Designing a nanobody against an EsaC protein analog

A glutamate stands on a helix of the target, its negative charge exposed beside a patch of hydrophobic side chains. The target is an EsaC protein analog (Listeria type 3) from Bacillota, possibly a single domain of it, and the binder is a nanobody. All structures here are computed rather than measured, and each change in binding reflects how a structure prediction model rates that mutant's interface.

Target sequence: MSKLLPIGSVVQLKNGQVKIMIINRYPLYDNKGEIGYLDYSGCVYPFGMTDNQACFFNNEDIEKVWFEGYIDESEEEMQVTIEDELSQIPYPKYSLADL

Starting nanobody: QVQLVESGGGLVQAGDSLRLSCAASGRTGSYYIMGWFRQALGKEREFVAVIIWSVGITYYTDSVKGRFTISRDNAKNTVYLQMNSLKPEDTAVYYCARLFFFNTSPPLLPKAGIYWGQGTQVTVSS

Structure prediction before any mutation:
């Protein structure tokens, strides 16, 4: 499994031309009442979050990492917490094709 | 693995106060969100109050603002819900939960919990 990118990372998706800054890890997605999750959500770089519209995607959707976000002890502890709790999520993981 | 145990529920009269406790056991860390949720008979579980553990920032549903207070005790790994000026509408089973992330809009907060307590009944008679 690919390592989880920190928030603030800037990526480019396969078949996309815009840069996306990651703002959440493992966000919930409500697909017409069917709850699932993805690896990331983010906003268009450099505009930021507009109209509460986020882009949702997974590690396998990333073509290029332009910038890896800031990592300190708090991010390292968060990564451990996420790894410990990931198996407890009671929802399916969605792919972009499912959306 | 985290286990959550609620206590402090009961039968009270309108206007009374209750204090709920939620003791957490297991590895908890510093970067998580704890919350109280409630489910009245025949209704969906709803968000009541959440606290961001590391910084102590709190959020409340509108119907309890000014009456309920969420707090924490780091040494005891315990979250509290002080419920003042109770109303019959507050009657519900109250659940303590640990959320995966506080990155979800209020309607989805009840879906964000990954560890849940067994619940404690609060009944407010008129």
């Amino acid at each position: 499994m690919s390592k989880l990118l920190p928030i603030g990372s800037v990526v480019q998706l396969k078949n996309g031309q815009v840069k996306i800054m990651i703002i959440n890890r493992y966000p919930l997605y409500d697909n017409k009442g069917e709850i699932g999750y993805l690896d990331y959500s983010g906003c268009v770089y450099p505009f930021g979050m507009t109209d509460n519209q986020a882009c949702f995607f997974n590690n396998e959707d990333i073509e290029k990492v332009w910038f890896e976000g800031y990592i300190d002890e708090s991010e390292e502890e968060m990564q451990v917490t996420i790894e410990d709790e990931l198996s407890q999520i009671p929802y399916p993981k969605y792919s972009l094709a499912d959306l | 693995q985290v286990q959550l145990v609620e206590s402090g529920g009961g039968l009270v009269q309108a206007g009374d106060s209750l204090r709920l406790s939620c003791a957490a056991s297991g590895r908890t860390g510093s970067y998580y969100i704890m919350g109280w949720f409630r489910q009245a008979l025949g209704k969906e579980r709803e968000f009541v109050a959440v606290i961001i553990w590391s910084v102590g920032i709190t959020y409340y549903t509108d119907s309890v603002k000014g009456r309920f207070t969420i707090s924490r005790d780091n040494a005891k790994n315990t979250v509290y819900l002080q419920m003042n000026s109770l109303k019959p509408e507050d009657t519900a089973v109250y659940y303590c939960a640990r959320l995966f992330f506080f990155n979800t809009s209020p309607p989805l907060l009840p879906k964000a919990g990954i560890y849940w307590g067994q619940g404690t009944q609060v009944t407010v008679s008129s």

Residues are numbered sequentially along each chain, without an antibody numbering scheme. The glutamate is the target's Glu85, which forms a salt bridge with the binder's Arg98. The nanobody's CDR3 loop covers this stretch of helix and the neighbouring strands and loops, while CDR1 meets the helix farther back, around the target's Glu77. Each mutant is made from the running best and compared with it.

1. What does F100Y do? In CDR3, the binder's Phe100 rests against the target's Tyr26, Ile82, Glu85 and Ile89. The mutation is predicted to be deleterious, and the model cannot place the mutant on the target with confidence. Tyrosine adds only a hydroxyl, but in these largely hydrophobic surroundings that group may lack room or a hydrogen-bond partner.

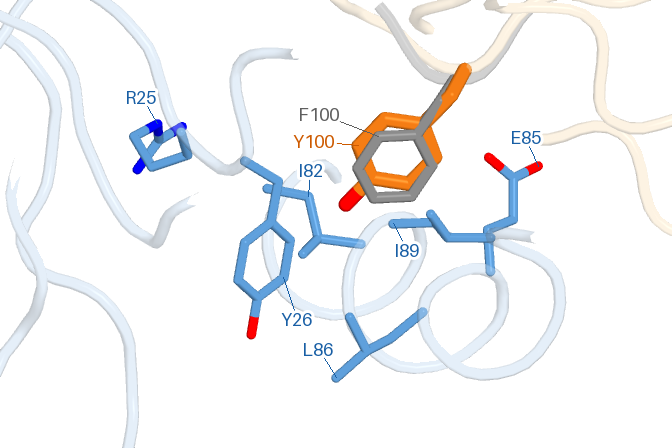
F100Y, with the old side chain in gray, the new one in orange and target residues, including Tyr26, Ile82, Glu85 and Ile89, in blue. Here and below, any dashes link polar atoms that lie close in one sampled model; the text counts only contacts that most of the models share.

2. How about F100W, which puts a larger ring system among the same target residues, Tyr26, Ile82, Glu85 and Ile89? Predicted binding is reduced, again without a reliable pose. Both replacements are bigger than phenylalanine and both add a polar group, so the spot probably suits a compact, nonpolar ring. Phe100 stays.

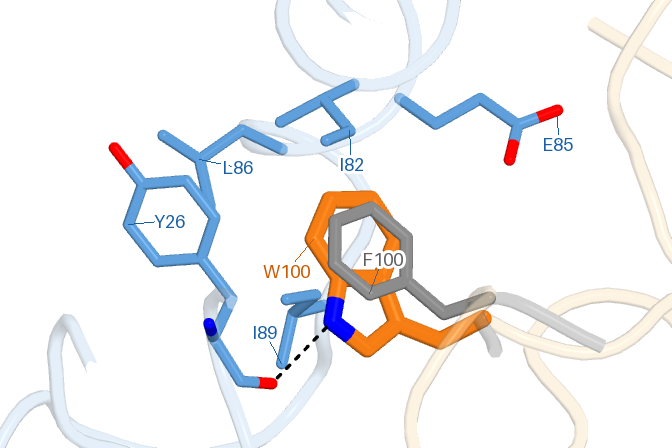
F100W beside the target's Tyr26, Ile82, Glu85, Leu86 and Ile89.

3. What happens with T104L, at a CDR3 threonine that only grazes the target's Leu28? This mutant ranks better and becomes the running best. Leu104 makes no consistent contact with the target, and the binder's Phe101 loses its contact with the target's Tyr26. The contacts do not explain the gain, though an effect on the loop's shape is possible.

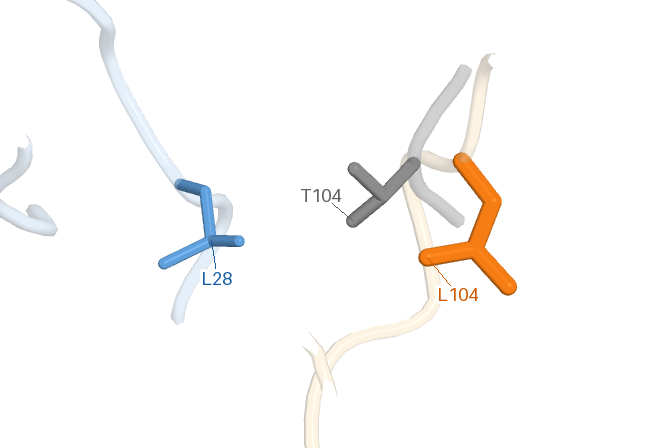
T104L near the target's Leu28.

4. Does the branching of a side chain matter, as in I114L? The binder's Ile114, in CDR3, lies against the target's Glu85 and Gln88. The mutation is predicted to improve binding and is carried forward. Leucine touches the same residues, and the binder's neighbouring Tyr115 gains a hydrogen bond to Gln88. Moving the branch one carbon away from the backbone may let this stretch settle more comfortably on the helix.

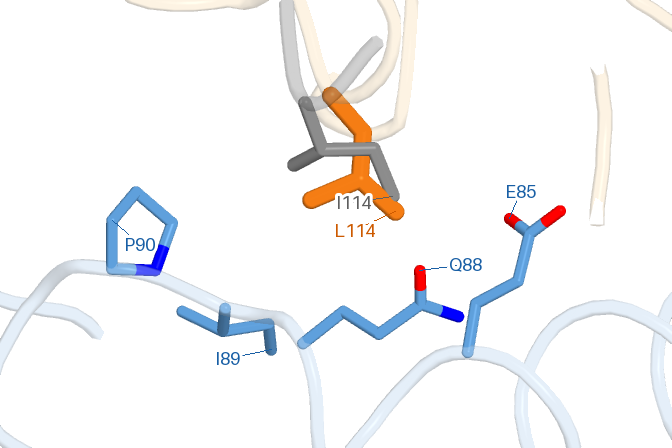
I114L with the target's Glu85, Gln88, Ile89 and Pro90.

5. Can a smaller hydroxyl-bearing residue take over in Y115T? The binder's Tyr115 leans on the target's Glu85 and Gln88 and hydrogen-bonds to both. Predicted binding is sharply reduced. Thr115 has no lasting contact with the target, and elsewhere the binder's Ser30 and Phe102 lose their contacts with Glu77 and Met78, respectively, although its Tyr31 picks up Met78. Threonine is probably too short to bring its hydroxyl to the helix.

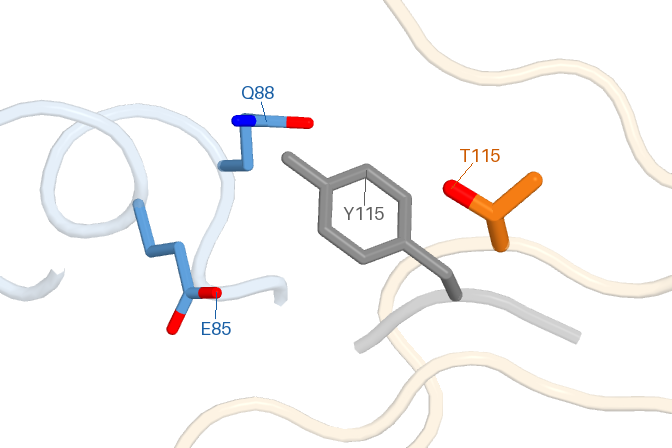
Y115T opposite the target's Glu85 and Gln88.

6. What follows from adding a hydroxyl with F101Y? In the running best, the binder's Phe101 sits among the target's Leu28, Ile89 and Tyr91. The mutant ranks far worse. Of those partners, Tyr101 keeps only Leu28. The binder also loses contacts from Phe100 to Ile82, Asn103 to Pro27 and Ser30 to Glu77. A polar tip seems to fit poorly in this hydrophobic patch, with effects that spread across the interface.

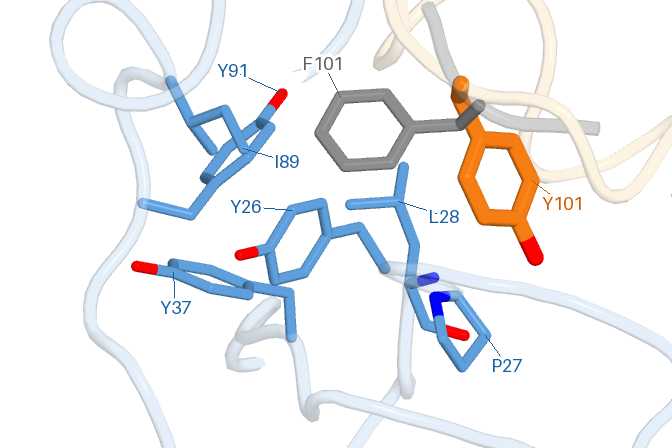
F101Y among target residues including Leu28, Tyr37, Ile89 and Tyr91.

7. What does a positive charge in CDR1 do, by way of S30R? The binder's Ser30 makes a backbone hydrogen bond to the target's Glu77. The mutation is predicted to impair binding. Yet Arg30 keeps that bond and adds a salt bridge to Glu77, so the contacts alone do not account for the result. An exposed ion pair may not repay the cost of ordering a long side chain and displacing water.

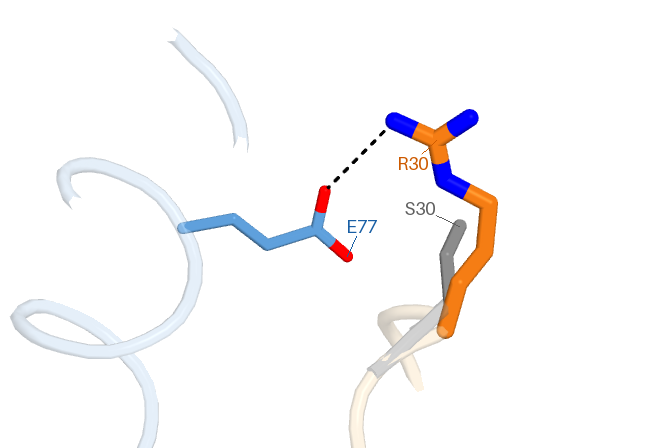
S30R next to the target's Glu77.

8. Could lysine serve in Y115K, replacing the binder tyrosine that touches and hydrogen-bonds to the target's Glu85 and Gln88? The change is predicted to be strongly deleterious, and no trustworthy pose emerges. Lysine could in principle pair with Glu85, but a flexible, charged chain apparently cannot replace a flat ring with a well-placed hydroxyl.

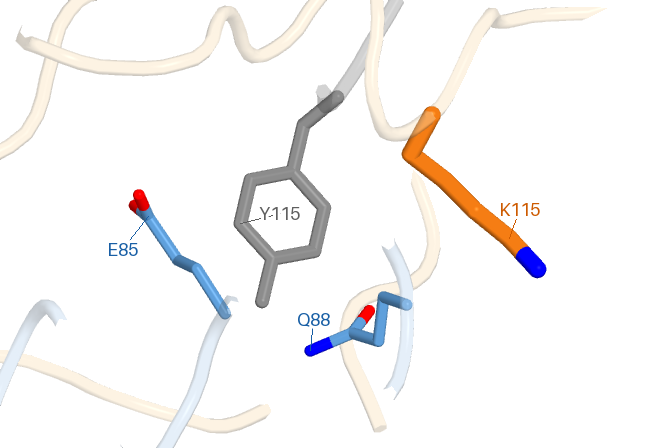
Y115K with the target's Glu85 and Gln88.

9. And what of Y115M, which offers the target's Glu85 and Gln88 a long, nonpolar chain in place of the binder's tyrosine? Predicted binding is greatly reduced, and the placement of the nanobody is again uncertain. Threonine, lysine and methionine each offer only part of what tyrosine does. The position likely needs reach, a rigid surface and hydrogen bonding together.

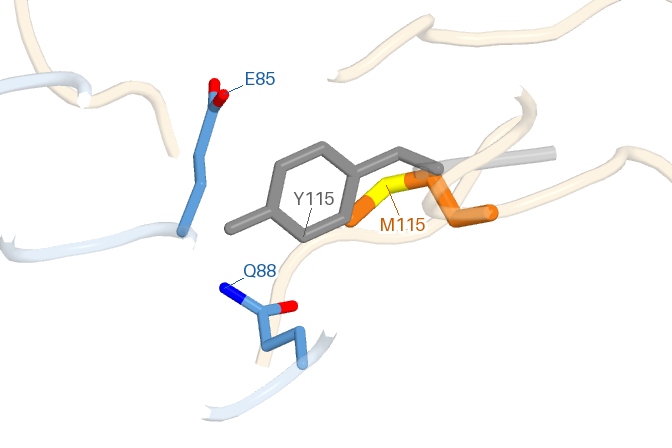
Y115M facing the target's Glu85 and Gln88.

10. What comes of R27S, at a CDR1 arginine that has no persistent contact with the target in the running best? The mutant ranks worse. Ser27 makes no such contact either, and the binder's Tyr31 gains one with the target's Met78, which does not explain the loss. Arginine may help through longer-range attraction to this acidic helix, where the target's Asp84 lies nearby.

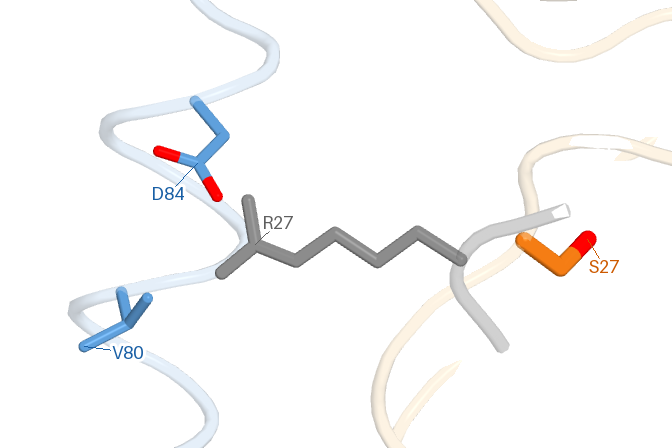
R27S near the target's Val80 and Asp84.

11. How does Y31L fare, given that the binder's Tyr31 in CDR1 lies against the target's Ser74 and Glu77? It is predicted to be beneficial and joins the running best. Leu31 itself has no stable contact with the target, but its neighbours rearrange. The binder's Ser30 trades its backbone bond to Glu77 for a hydrogen bond to Thr81, and its Tyr32 comes to rest on Met78. Removing the ring may free CDR1 to sit better along the helix.

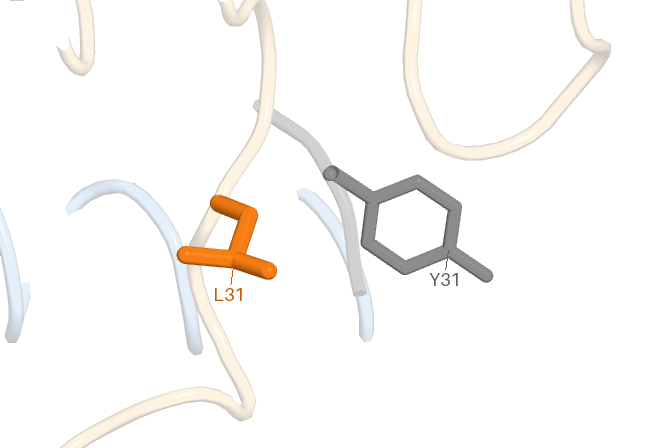
Y31L, with the earlier binder superposed on the mutant's pose and no target residue near enough to be drawn.

12. What if an amide gives way to an acid, in N103E? The binder's Asn103, in CDR3, touches the target's Asn24 and Pro27 and hydrogen-bonds to the backbone of Leu28. Predicted binding is reduced. Glu103 holds none of these contacts. Although the binder's Phe101 gains the target's Tyr37, its Leu108 loses Leu28, Lys111 loses Ile35 and Ser30 loses Thr81. Glutamate is longer and has no side-chain hydrogen to donate, so it probably cannot reproduce asparagine's fit against the backbone.

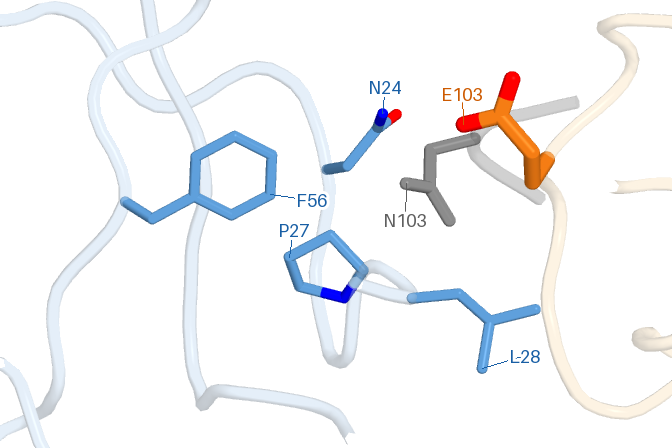
N103E with the target's Asn24, Pro27, Leu28 and Phe56.

13. What about S30H, now that the binder's Ser30 hydrogen-bonds to the target's Thr81? The mutation is predicted to be neutral, and serine stays. His30 instead lies against the target's Glu77 and hydrogen-bonds to it, apparently an even exchange. As with arginine at this position, more contact with Glu77 brings no predicted gain.

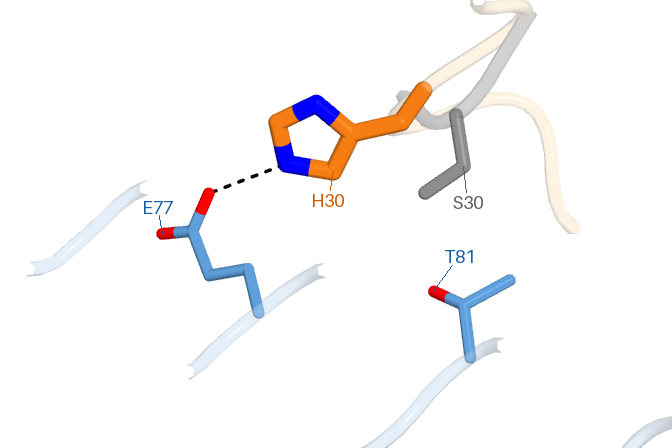
S30H with the target's Glu77 and Thr81.

14. What does extra hydrophobic bulk do in A112L, where a CDR3 alanine just brushes the target's Leu28? The mutation is predicted to impair binding severely. Leu112 does make fuller contact with Leu28, but CDR1 changes partners. The binder's Ser30 and Tyr32 lose Thr81, Tyr32 also loses Met78, and Ser30 and Leu31 turn toward Glu77. The larger side chain may act as a wedge, making a local contact at the expense of distant ones.

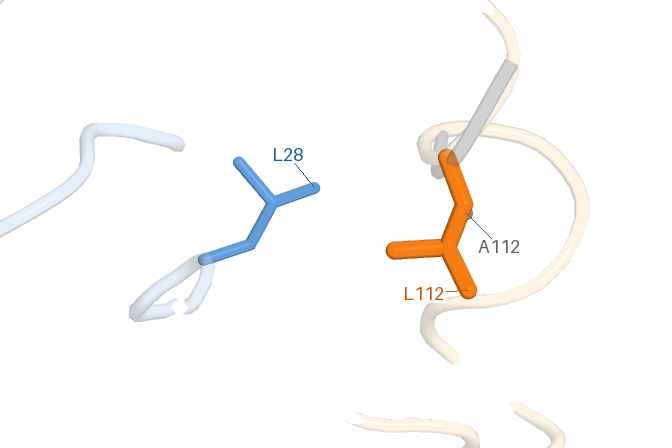
A112L beside the target's Leu28.

15. How does L114R play out, placing a positive charge where the binder's Leu114 rests on the target's Glu85 and Gln88? It ranks much worse. Arg114 forms a salt bridge with Glu85 and a hydrogen bond to Gln88, but the pose shifts. The binder's Ser30 and Tyr32 lose their bonds to Thr81, and Tyr32 leaves Met78, as Ser30 and Leu31 take up other contacts. Since the binder's Arg98 already pairs with Glu85 in the running best, another arginine may add little while disturbing the fit.

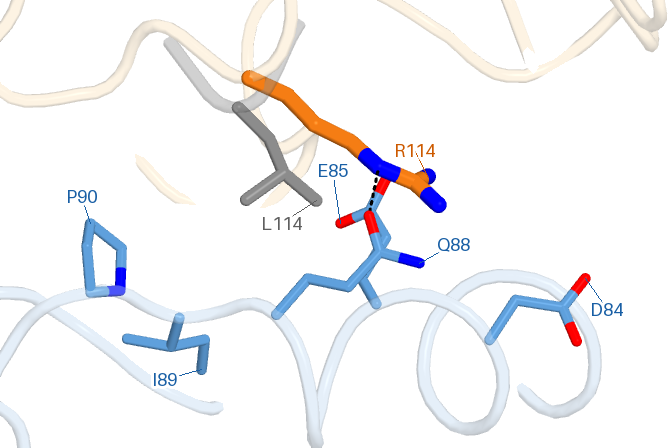
L114R with target residues including Asp84, Glu85 and Gln88.

16. What is the effect of L108Q, at a CDR3 leucine that sits against the target's Leu28? Predicted binding falls steeply. Gln108 makes only glancing contact with the target's Asp30. The binder's Leu104 moves onto Leu28 and its Gln1 and Arg27 gain contacts with the helix, but Phe100 loses Ile82. Leucine against leucine probably steadies the loop in a way that a polar amide cannot.

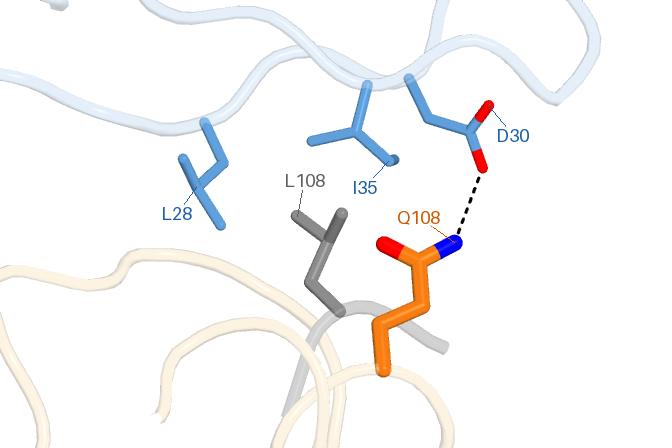
L108Q with the target's Leu28, Asp30 and Ile35.

17. What does L114N do, bringing a small, uncharged amide to the spot where the binder's leucine touches the target's Glu85 and Gln88? It is predicted to be highly deleterious. Asn114 hydrogen-bonds to Glu85 but loses leucine's packing, and the binder's Tyr115 loses its own bond to Glu85. Taken with isoleucine and arginine, this suggests that the position is best used to cover the carbon portions of these polar target side chains.

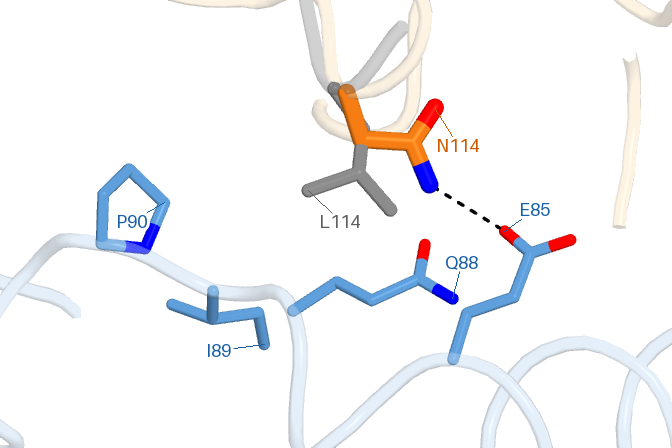
L114N with the target's Glu85, Gln88, Ile89 and Pro90.

The best design overall is Y31L+T104L+I114L, and its predicted binding is much improved over the start, with a confidently modelled interface. Of its new leucines, only Leu114 is consistently in contact with the target, so the others probably act indirectly.

Final nanobody: QVQLVESGGGLVQAGDSLRLSCAASGRTGSLYIMGWFRQALGKEREFVAVIIWSVGITYYTDSVKGRFTISRDNAKNTVYLQMNSLKPEDTAVYYCARLFFFNLSPPLLPKAGLYWGQGTQVTVSS

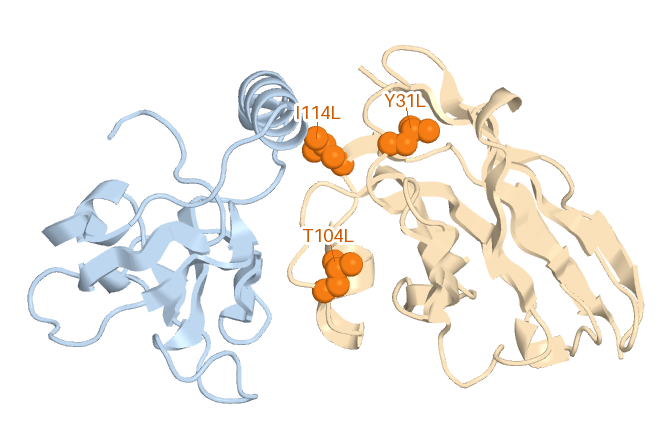
The final complex, with the target in pale blue, the binder in pale orange and the side chains that differ from the start as orange spheres.

So what does this target want from a binder? Around the target's Glu85 and Gln88, the predictions favor leucine at binder position 114 and tyrosine at 115, alongside the salt bridge from Arg98, which was never varied. Over the hydrophobic surface formed by the target's Leu28, Ile82, Ile89 and Tyr91, they favor plain phenylalanine rings at 100 and 101, leucine at 108 and a small residue at 112. Asparagine at 103 supplies a hydrogen bond to the target's backbone, and leucine is preferred to threonine at 104.

In CDR1, the predictions favor leucine over tyrosine at 31, with the binder's Ser30 and Tyr32 bonded to the target's Thr81 and Tyr32 resting on Met78, though histidine does about as well at 30. They also favor keeping Arg27, which forms a salt bridge with the target's Asp84 in the final model.

The changes to avoid, by these predictions, are polar groups in the hydrophobic contacts, extra bulk at 100 or 112, an acid at 103 and the loss of Tyr115. The acidic helix is no reason to add positive charge either: new arginines at 30 and 114 both form salt bridges, and both mutants rank worse.